A tyrosine on one of the target's strands offers its backbone as a hydrogen-bonding partner, with hydrophobic and charged side chains nearby. The target is a DUF6314 family protein from Actinoalloteichus, or possibly one domain of it, and the binder is an 83-residue minibinder. Every structure and every effect on binding described here is computed, not measured.

Target sequence: MNAGSDPPPPTTAATDLRSYLLGRWRLDRGISTPEGGELGTFTGTAEFTDAAPDLLRYREEGQLRFGTHVGPAYRTLWYRTTGAATAEVTFDHGGFFHTVDLSASRWNAEHLCVADLYQVEYLVRTEDTWTQRWRVTGPAKNHVITTHYSRSG

Starting binder: GLEIDVERLELTDDVIVAVASALAPPGDADARAAVIRRALIVASSRLPFSDDDARITTTRSRERDADGNPVVRIRVTLRVDLR

Structure prediction before any mutation:
Amino acid sequence: MNAGSDPPPPTTAATDLRSYLLGRWRLDRGISTPEGGELGTFTGTAEFTDAAPDLLRYREEGQLRFGTHVGPAYRTLWYRTTGAATAEVTFDHGGFFHTVDLSASRWNAEHLCVADLYQVEYLVRTEDTWTQRWRVTGPAKNHVITTHYSRSG
Amino acid sequence: GLEIDVERLELTDDVIVAVASALAPPGDADARAAVIRRALIVASSRLPFSDDDARITTTRSRERDADGNPVVRIRVTLRVDLR
């Protein structure tokens, strides 16, 4: 009894990223110091929808809590698939953000915005859960943004 | 801690506007303004932007606290046009 039947890939993200992302997700996001002190939270939903055969529109909406403030926030991004487990992410205005390669269910990328560095770790955990952890550093910035995505109906 | 009143936080694909205020003793006004500025930048960083593209204004107004002592209300506005 050998490994003639390797276990299947842990998730669809490694072989069909578009199909993995497509649909609705619950978001639970924390903003913290690098040491883990909580600065704020965001809870809401995200949706990836088909815009073209190789293009997904990402839209998140929810409530941001920061200090005493609670209020709505939203963001639009575009994921252009470039391979089975790869994509290029752009801002709604068209500028390049970063690349994604989830063939190994984990990916690190970065985006340099003049003097500010935005570094991300993607981690696909299950067919229905994945995370992004952003480290943001710059002259006036030193914080971490962690987002947990859970597939929703 | 720091008692910052976040008056507005509008985070959209086209614009970031964040406004906060706090009271400070007159001798601490500059330090308090810097703390507020840093807090607004962090709150707004869900969308990458350069600090150089942020228009930050600070206003100071003289007030009195409940005991009649002079204090300064510091209001900081941050705006980034993202187009």

The binder's first strand carries Val6, Leu9 and Leu11, the last pairing backbones with that tyrosine, target Tyr74. Its first helix meets target Phe66 and His143, and the following loop reaches target Phe91 and Tyr118. Each mutant is made from, and compared with, the best design so far, called the incumbent.

Suppose someone changes binder aspartate 13 to tyrosine. Would that be an upgrade for binding?

Result: No, a large predicted downgrade. Asp13, in the loop after the first strand, forms a salt bridge with target Arg59 and hydrogen-bonds to target Thr76. The bulky, neutral tyrosine probably cannot replace these bonds, and the mutant has no reliable placement.

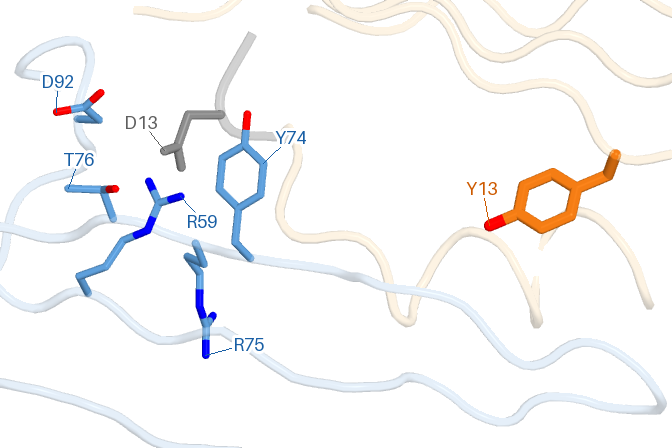
Aspartate 13 to tyrosine, laid onto the earlier pose, with the old side chain gray, the new one orange and target residues including Arg59 and Thr76 blue. In every panel, a dashed line is a polar contact in that particular model; a bond that most other predictions lack is treated as absent in the text.

Does changing binder serine 45 to threonine, arginine 46 to glutamate and proline 48 to phenylalanine weaken or strengthen the grip?

Result: It weakens the predicted grip. In the incumbent's loop, Ser45 only grazes the target, Arg46 forms a salt bridge with target Glu60, and Pro48 nestles among target Phe91, Phe97, His111 and Tyr118. Glutamate might repel Glu60 and phenylalanine might crowd those rings, but the pose is uncertain and the changes cannot be separated.

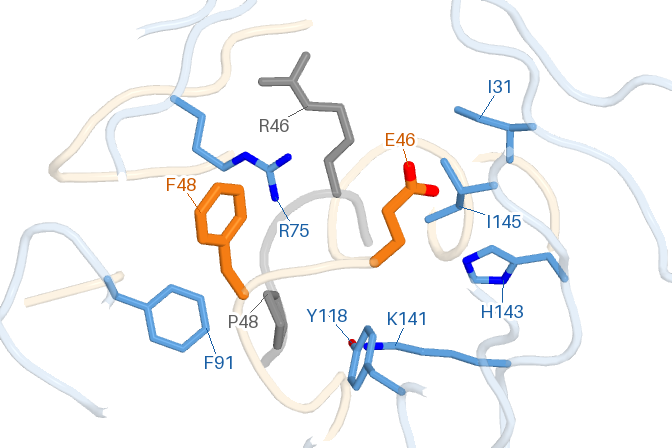
Arginine 46 to glutamate and proline 48 to phenylalanine, with target Arg75, Phe91 and Tyr118.

What would changing binder leucine 11 to phenylalanine do to target engagement?

Result: Essentially no change is predicted. The ring keeps leucine's contacts with target Leu64 and Ala73, and the backbone still bonds to target Tyr74, although binder Arg46 loses its own bond there. This strand position seems to have room for either hydrophobic side chain. Leu11 stays.

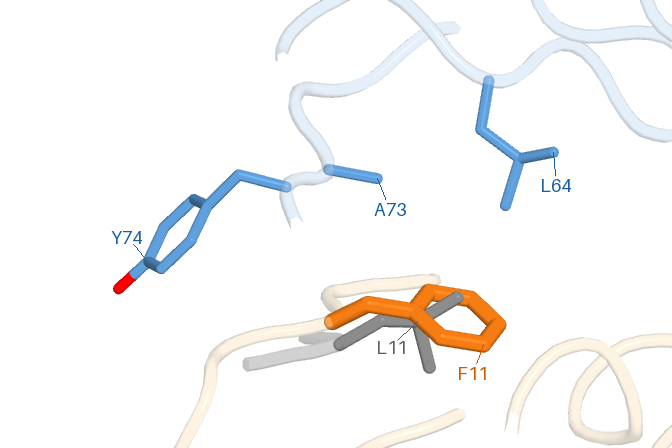
Leucine 11 to phenylalanine, with target Leu64, Ala73 and Tyr74.

Does the binder lose affinity on changing aspartate 13 to glutamate, arginine 46 to alanine and proline 48 to leucine?

Result: Yes, predicted affinity is lost. Glutamate lengthens the acid facing target Arg59, alanine cannot pair with target Glu60, and leucine replaces the rigid ring lying against target Phe91. No dependable pose emerges, and no single change can be blamed.

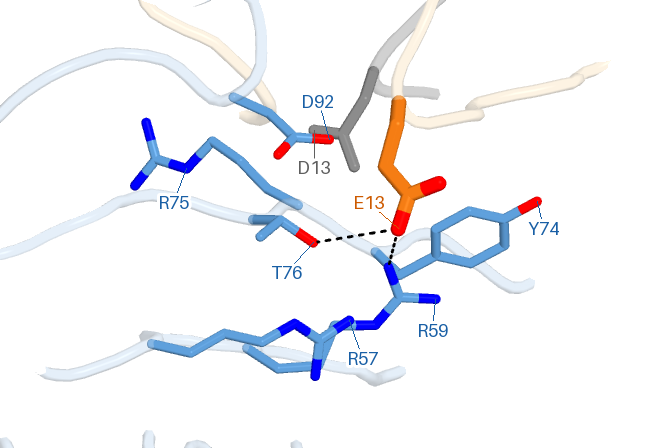
Aspartate 13 to glutamate, with target Arg57, Arg59 and Thr76.

Suppose someone changes binder alanine 43 to valine. Would that be an upgrade?

Result: No, the prediction is more of a wash. Ala43 rests against target Phe66 from the helix, whereas valine finds no lasting contact. Its helix neighbors also lose contacts with target Lys141 and His143, apparently at little cost. Ala43 stays.

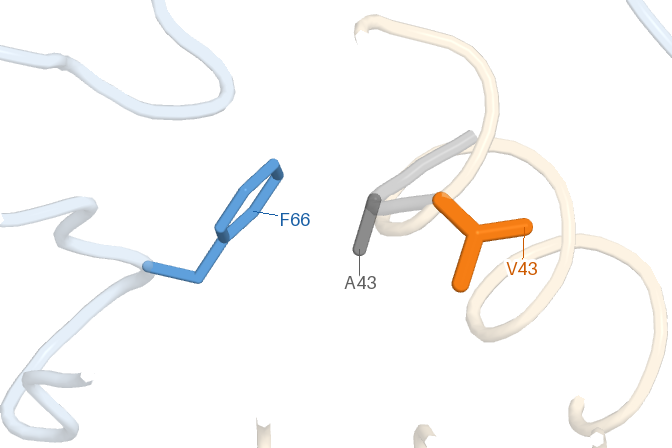
Alanine 43 to valine, with target Phe66.

Can you tell whether changing binder isoleucine 41 to valine weakens or strengthens the grip?

Result: Neither, the modelled grip is essentially unchanged. The shorter helix residue still meets target Lys141 but no longer reaches target Ala140, suggesting that the extra methyl group contributes little. The incumbent keeps Ile41.

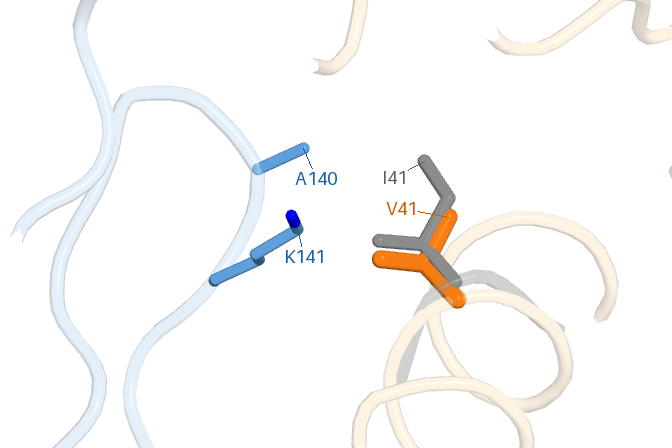
Isoleucine 41 to valine, with target Ala140 and Lys141.

What follows for engagement if binder valine 42 changes to proline?

Result: Probably no change, as computed. This helix position keeps target His143 and trades target Phe66 for Leu39. Binder Leu47 gains target Phe91, while binder Asp13 slips off target Tyr74. Proline often disturbs helices, but here the gains and losses seem to balance. It is not carried forward.

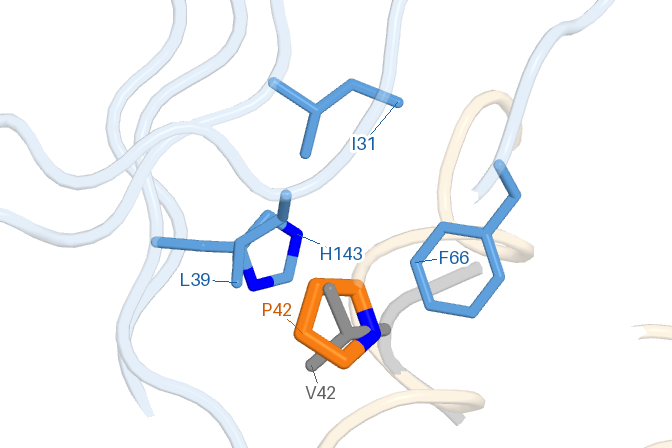
Valine 42 to proline, with target Leu39, Phe66 and His143.

Does the binder lose affinity on changing valine 6 to isoleucine?

Result: No, predicted affinity is preserved. The longer strand residue retains target His69 and also reaches target Phe66. The added contact brings no evident benefit, so Val6 stays.

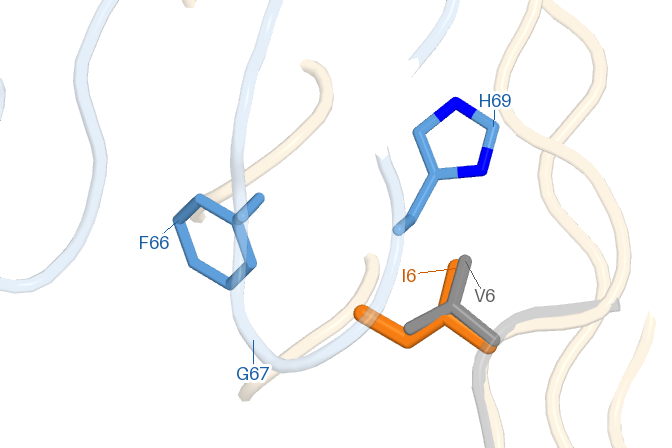
Valine 6 to isoleucine, with target Phe66, Gly67 and His69.

Suppose someone changes binder alanine 43 to lysine. Would that be an upgrade?

Result: No, a large predicted downgrade. A methyl group beside target Phe66 becomes a long, charged chain, and the binder can no longer be placed with confidence. Burying a charge against that hydrophobic surface is a plausible cause.

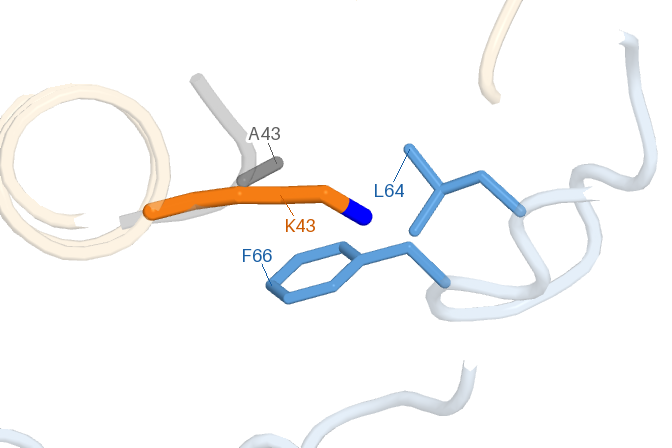
Alanine 43 to lysine, laid onto the earlier pose, with target Leu64 and Phe66.

Does changing binder phenylalanine 49 to leucine weaken or strengthen the grip?

Result: It greatly weakens the predicted grip. Phe49 lies against target Lys141 and hydrogen-bonds to it through the binder's backbone. Leucine could make that bond too, so the ring itself may matter, perhaps by shaping the loop. The mutant's pose is too uncertain to tell.

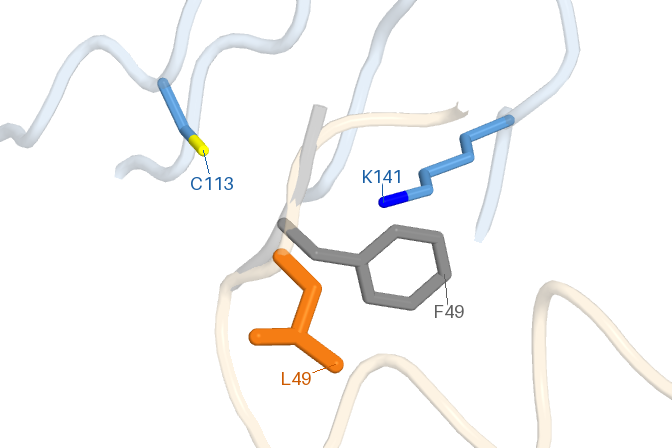
Phenylalanine 49 to leucine, with target Cys113 and Lys141.

What happens to engagement on changing binder valine 6 to asparagine, arginine 46 to tyrosine and leucine 82 to glutamine?

Result: Weaker engagement is predicted. Polar amides replace Val6, which touches target His69, and Leu82, which only brushes target His93. Tyrosine cannot keep the salt bridge to target Glu60. With simultaneous changes and no trustworthy pose, the cause stays open.

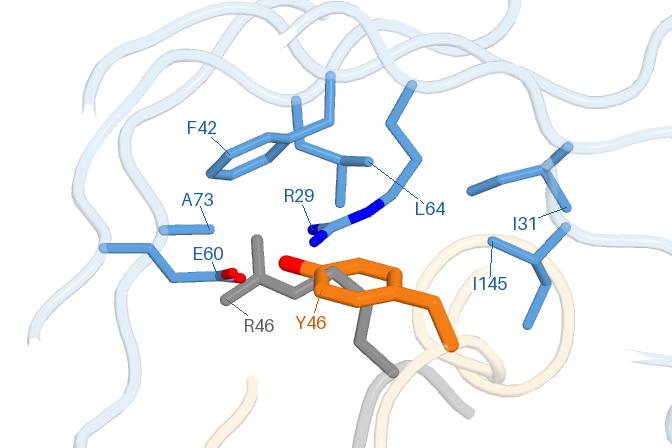
Arginine 46 to tyrosine, with target Arg29, Phe42, Glu60 and Leu64.

Does the binder lose affinity on changing leucine 11 to glutamine, aspartate 13 to glutamate and aspartate 52 to tyrosine?

Result: Yes, much predicted affinity is lost. Glutamine may suit target Leu64 and Ala73 less well than the nonpolar leucine, and glutamate may overshoot aspartate's bonds to target Thr76. Binder Asp52 only skims target Val114 from its loop. The mutant has no settled pose to test these ideas against, and the starting design remains the incumbent.

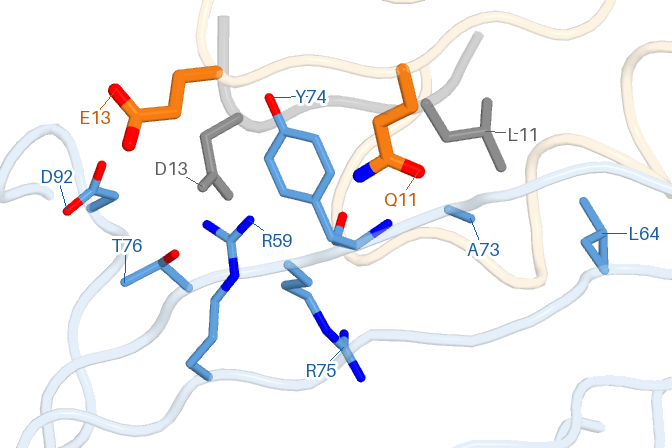
Leucine 11 to glutamine and aspartate 13 to glutamate, laid onto the earlier pose, with target Arg59, Leu64, Ala73 and Thr76.

Suppose someone changes binder leucine 9 to phenylalanine, valine 42 to isoleucine and arginine 46 to phenylalanine. Would that be an upgrade?

Result: Yes, a large predicted upgrade, and this mutant becomes the incumbent. Binder Arg46 pairs with target Glu60 but sits near the like charges of target Arg29 and Arg75. Phe46 gives up both attraction and repulsion, settling against target Arg29, Phe42, Leu64 and Phe66.

Binder Phe9 keeps target Leu64 and His69, adds target Phe66, and bonds to His69 through its own backbone. Binder Ile42 retains Phe66 but leaves target His143. Along the strand, binder Asp5 and Val6 gain hydrogen bonds to the backbones of target Thr68 and His69, respectively. Fuller hydrophobic burial and better strand pairing probably explain the gain, but credit belongs to the changes as a set.

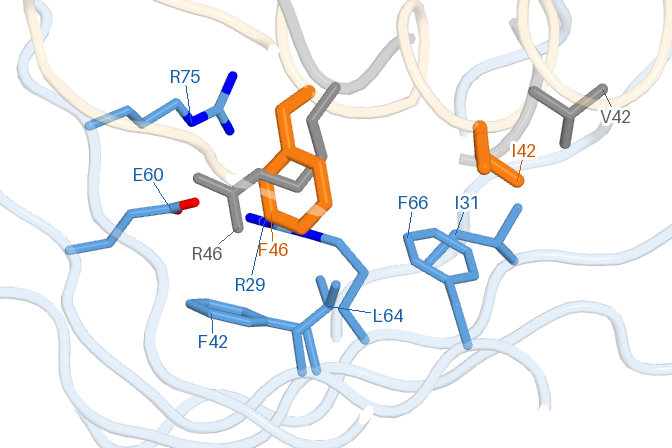
Arginine 46 to phenylalanine and valine 42 to isoleucine, with target Arg29, Phe42, Leu64 and Phe66.

Does changing binder aspartate 5 to leucine, aspartate 13 to tyrosine and isoleucine 41 to serine weaken or strengthen the grip?

Result: It greatly weakens the modelled grip. Leu5 loses the hydrogen bonds to target Thr68. Tyr13 still touches target Tyr74 but forfeits the bonds to target Arg59, Thr76 and His93, and binder Val6 and Phe9 lose theirs to target His69. Ser41 adds a bond to target His143, apparently too little to offset the loosened strand.

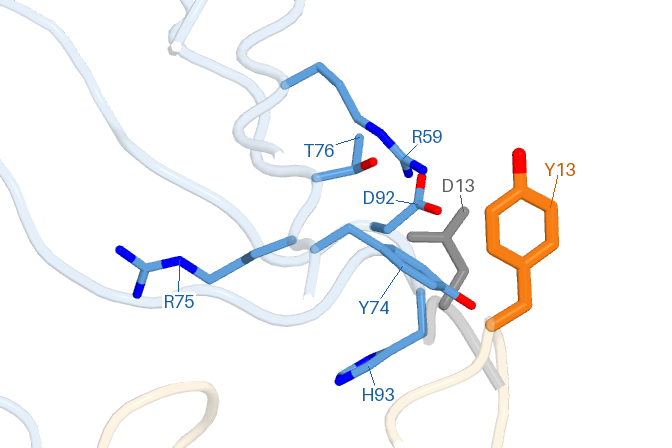
Aspartate 13 to tyrosine, with target Arg59, Tyr74, Thr76 and His93.

What would changing binder arginine 37 to tryptophan do to engagement?

Result: Much weaker engagement is predicted. Either helix residue touches target Ala140, so local contacts do not explain the drop. Farther away, amid some gains, binder Asp5 and Val6 lose their bonds to the backbones of target Thr68 and His69, which may reflect a shifted fit.

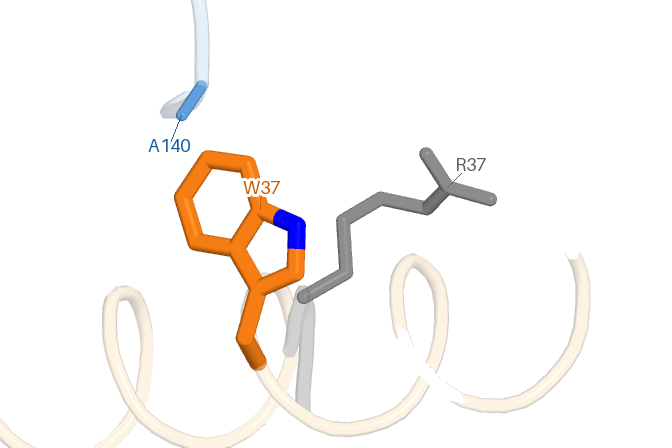
Arginine 37 to tryptophan, with target Ala140 and the old binder laid onto the new pose.

Does the binder lose affinity on changing valine 6 to proline, phenylalanine 9 to leucine and phenylalanine 49 to tyrosine?

Result: Yes, predicted affinity falls steeply. Proline lacks the amide hydrogen used in strand pairing, just where Val6 pairs with target Thr68 and His69. Leu9 removes a ring from target Phe66, and Tyr49 adds a hydroxyl at a position now only grazing the target. Any of these could contribute, and the pose is unresolved.

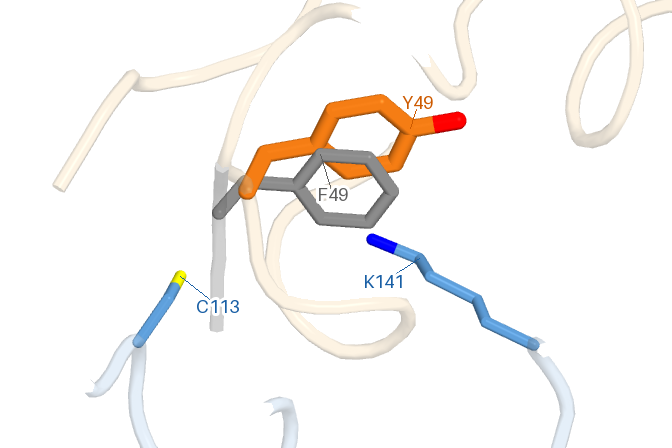
Phenylalanine 49 to tyrosine, with target Cys113 and Lys141.

Suppose someone changes binder glutamate 7 to isoleucine, phenylalanine 9 to tyrosine and leucine 40 to valine. Would that be an upgrade?

Result: No, a predicted downgrade. Position 7 stays peripheral, and Val40 meets target Ala140 and Lys141 more closely. However, Tyr9 loses target Phe66 and the bond to target His69, while binder Leu11 and Asp13 lose bonds to target Tyr74 and Thr76. The hydroxyl may fit this hydrophobic patch poorly, though it is not tested alone.

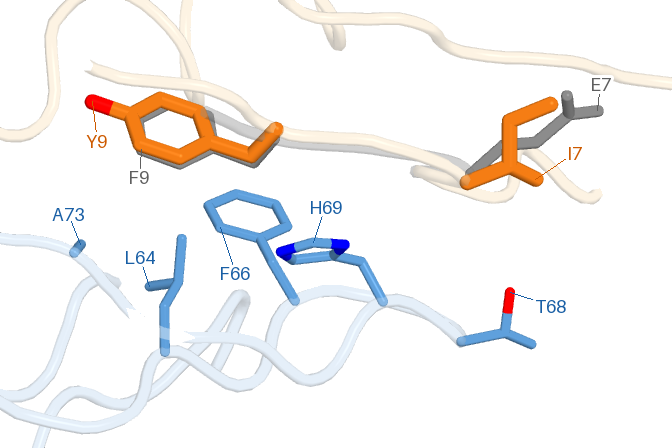
Phenylalanine 9 to tyrosine and glutamate 7 to isoleucine, with target Leu64, Phe66, Thr68 and His69.

Can you tell whether changing binder aspartate 14 to glutamate weakens or strengthens the grip?

Result: It strengthens the predicted grip, making this the new incumbent. Asp14 only brushes target His93 and Glu14 has no persistent contact, so the effect is probably indirect. Its loop neighbor Asp13 trades a bond with His93 for one to the backbone of target Thr76. Binder Ile41 gains target Lys141, while binder Ser45 leaves target Ile145. These shifts do not clearly explain the gain.

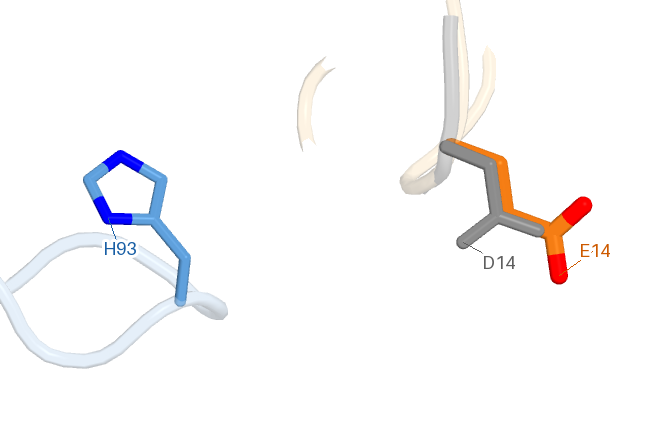
Aspartate 14 to glutamate, with target His93.

The best design overall carries leucine 9 to phenylalanine, aspartate 14 to glutamate, valine 42 to isoleucine and arginine 46 to phenylalanine. It has a confidently modelled interface and is predicted to bind far better than the start.

Final binder: GLEIDVERFELTDEVIVAVASALAPPGDADARAAVIRRALIIASSFLPFSDDDARITTTRSRERDADGNPVVRIRVTLRVDLR

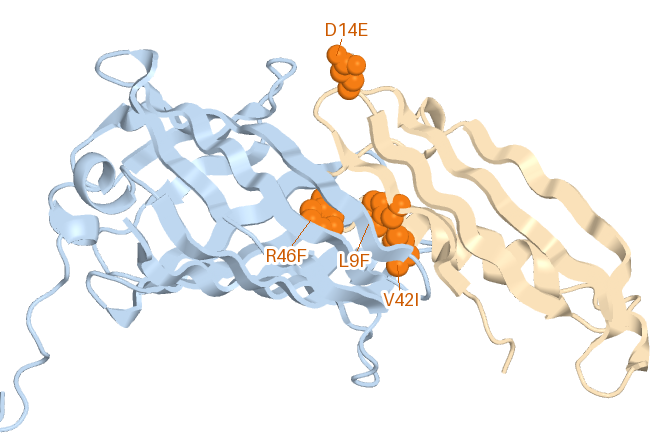
The whole final complex, target pale blue and binder pale orange, with side chains that differ from the start as orange spheres.

Against this target, the predictions favor hydrophobic cover for target Leu64 and Phe66, supplied jointly by binder Phe9, Ile42 and Phe46. They also favor a well-paired first strand, with binder Asp5 and Val6 bonded along target Thr68 and His69, a leucine or phenylalanine at binder position 11 pairing with target Tyr74, and the short acid Asp13 just beyond, bonded to target Thr76. Glutamate is preferred at binder position 14. In the loop after the helix, the favored design keeps the compact Pro48 among the target's aromatic rings, Phe49 next to it, and Asp51 paired with target Lys141.

Modest nonpolar swaps at binder positions 6, 41 and 43 make little predicted difference to the starting design. The predictions disfavor tyrosine at 13, tryptophan at 37, lysine at 43 and leucine at 49, each tested alone. More tentatively, since the evidence comes from combined changes, they argue against proline in the pairing strand and against polar groups at binder positions 6, 9 and 11.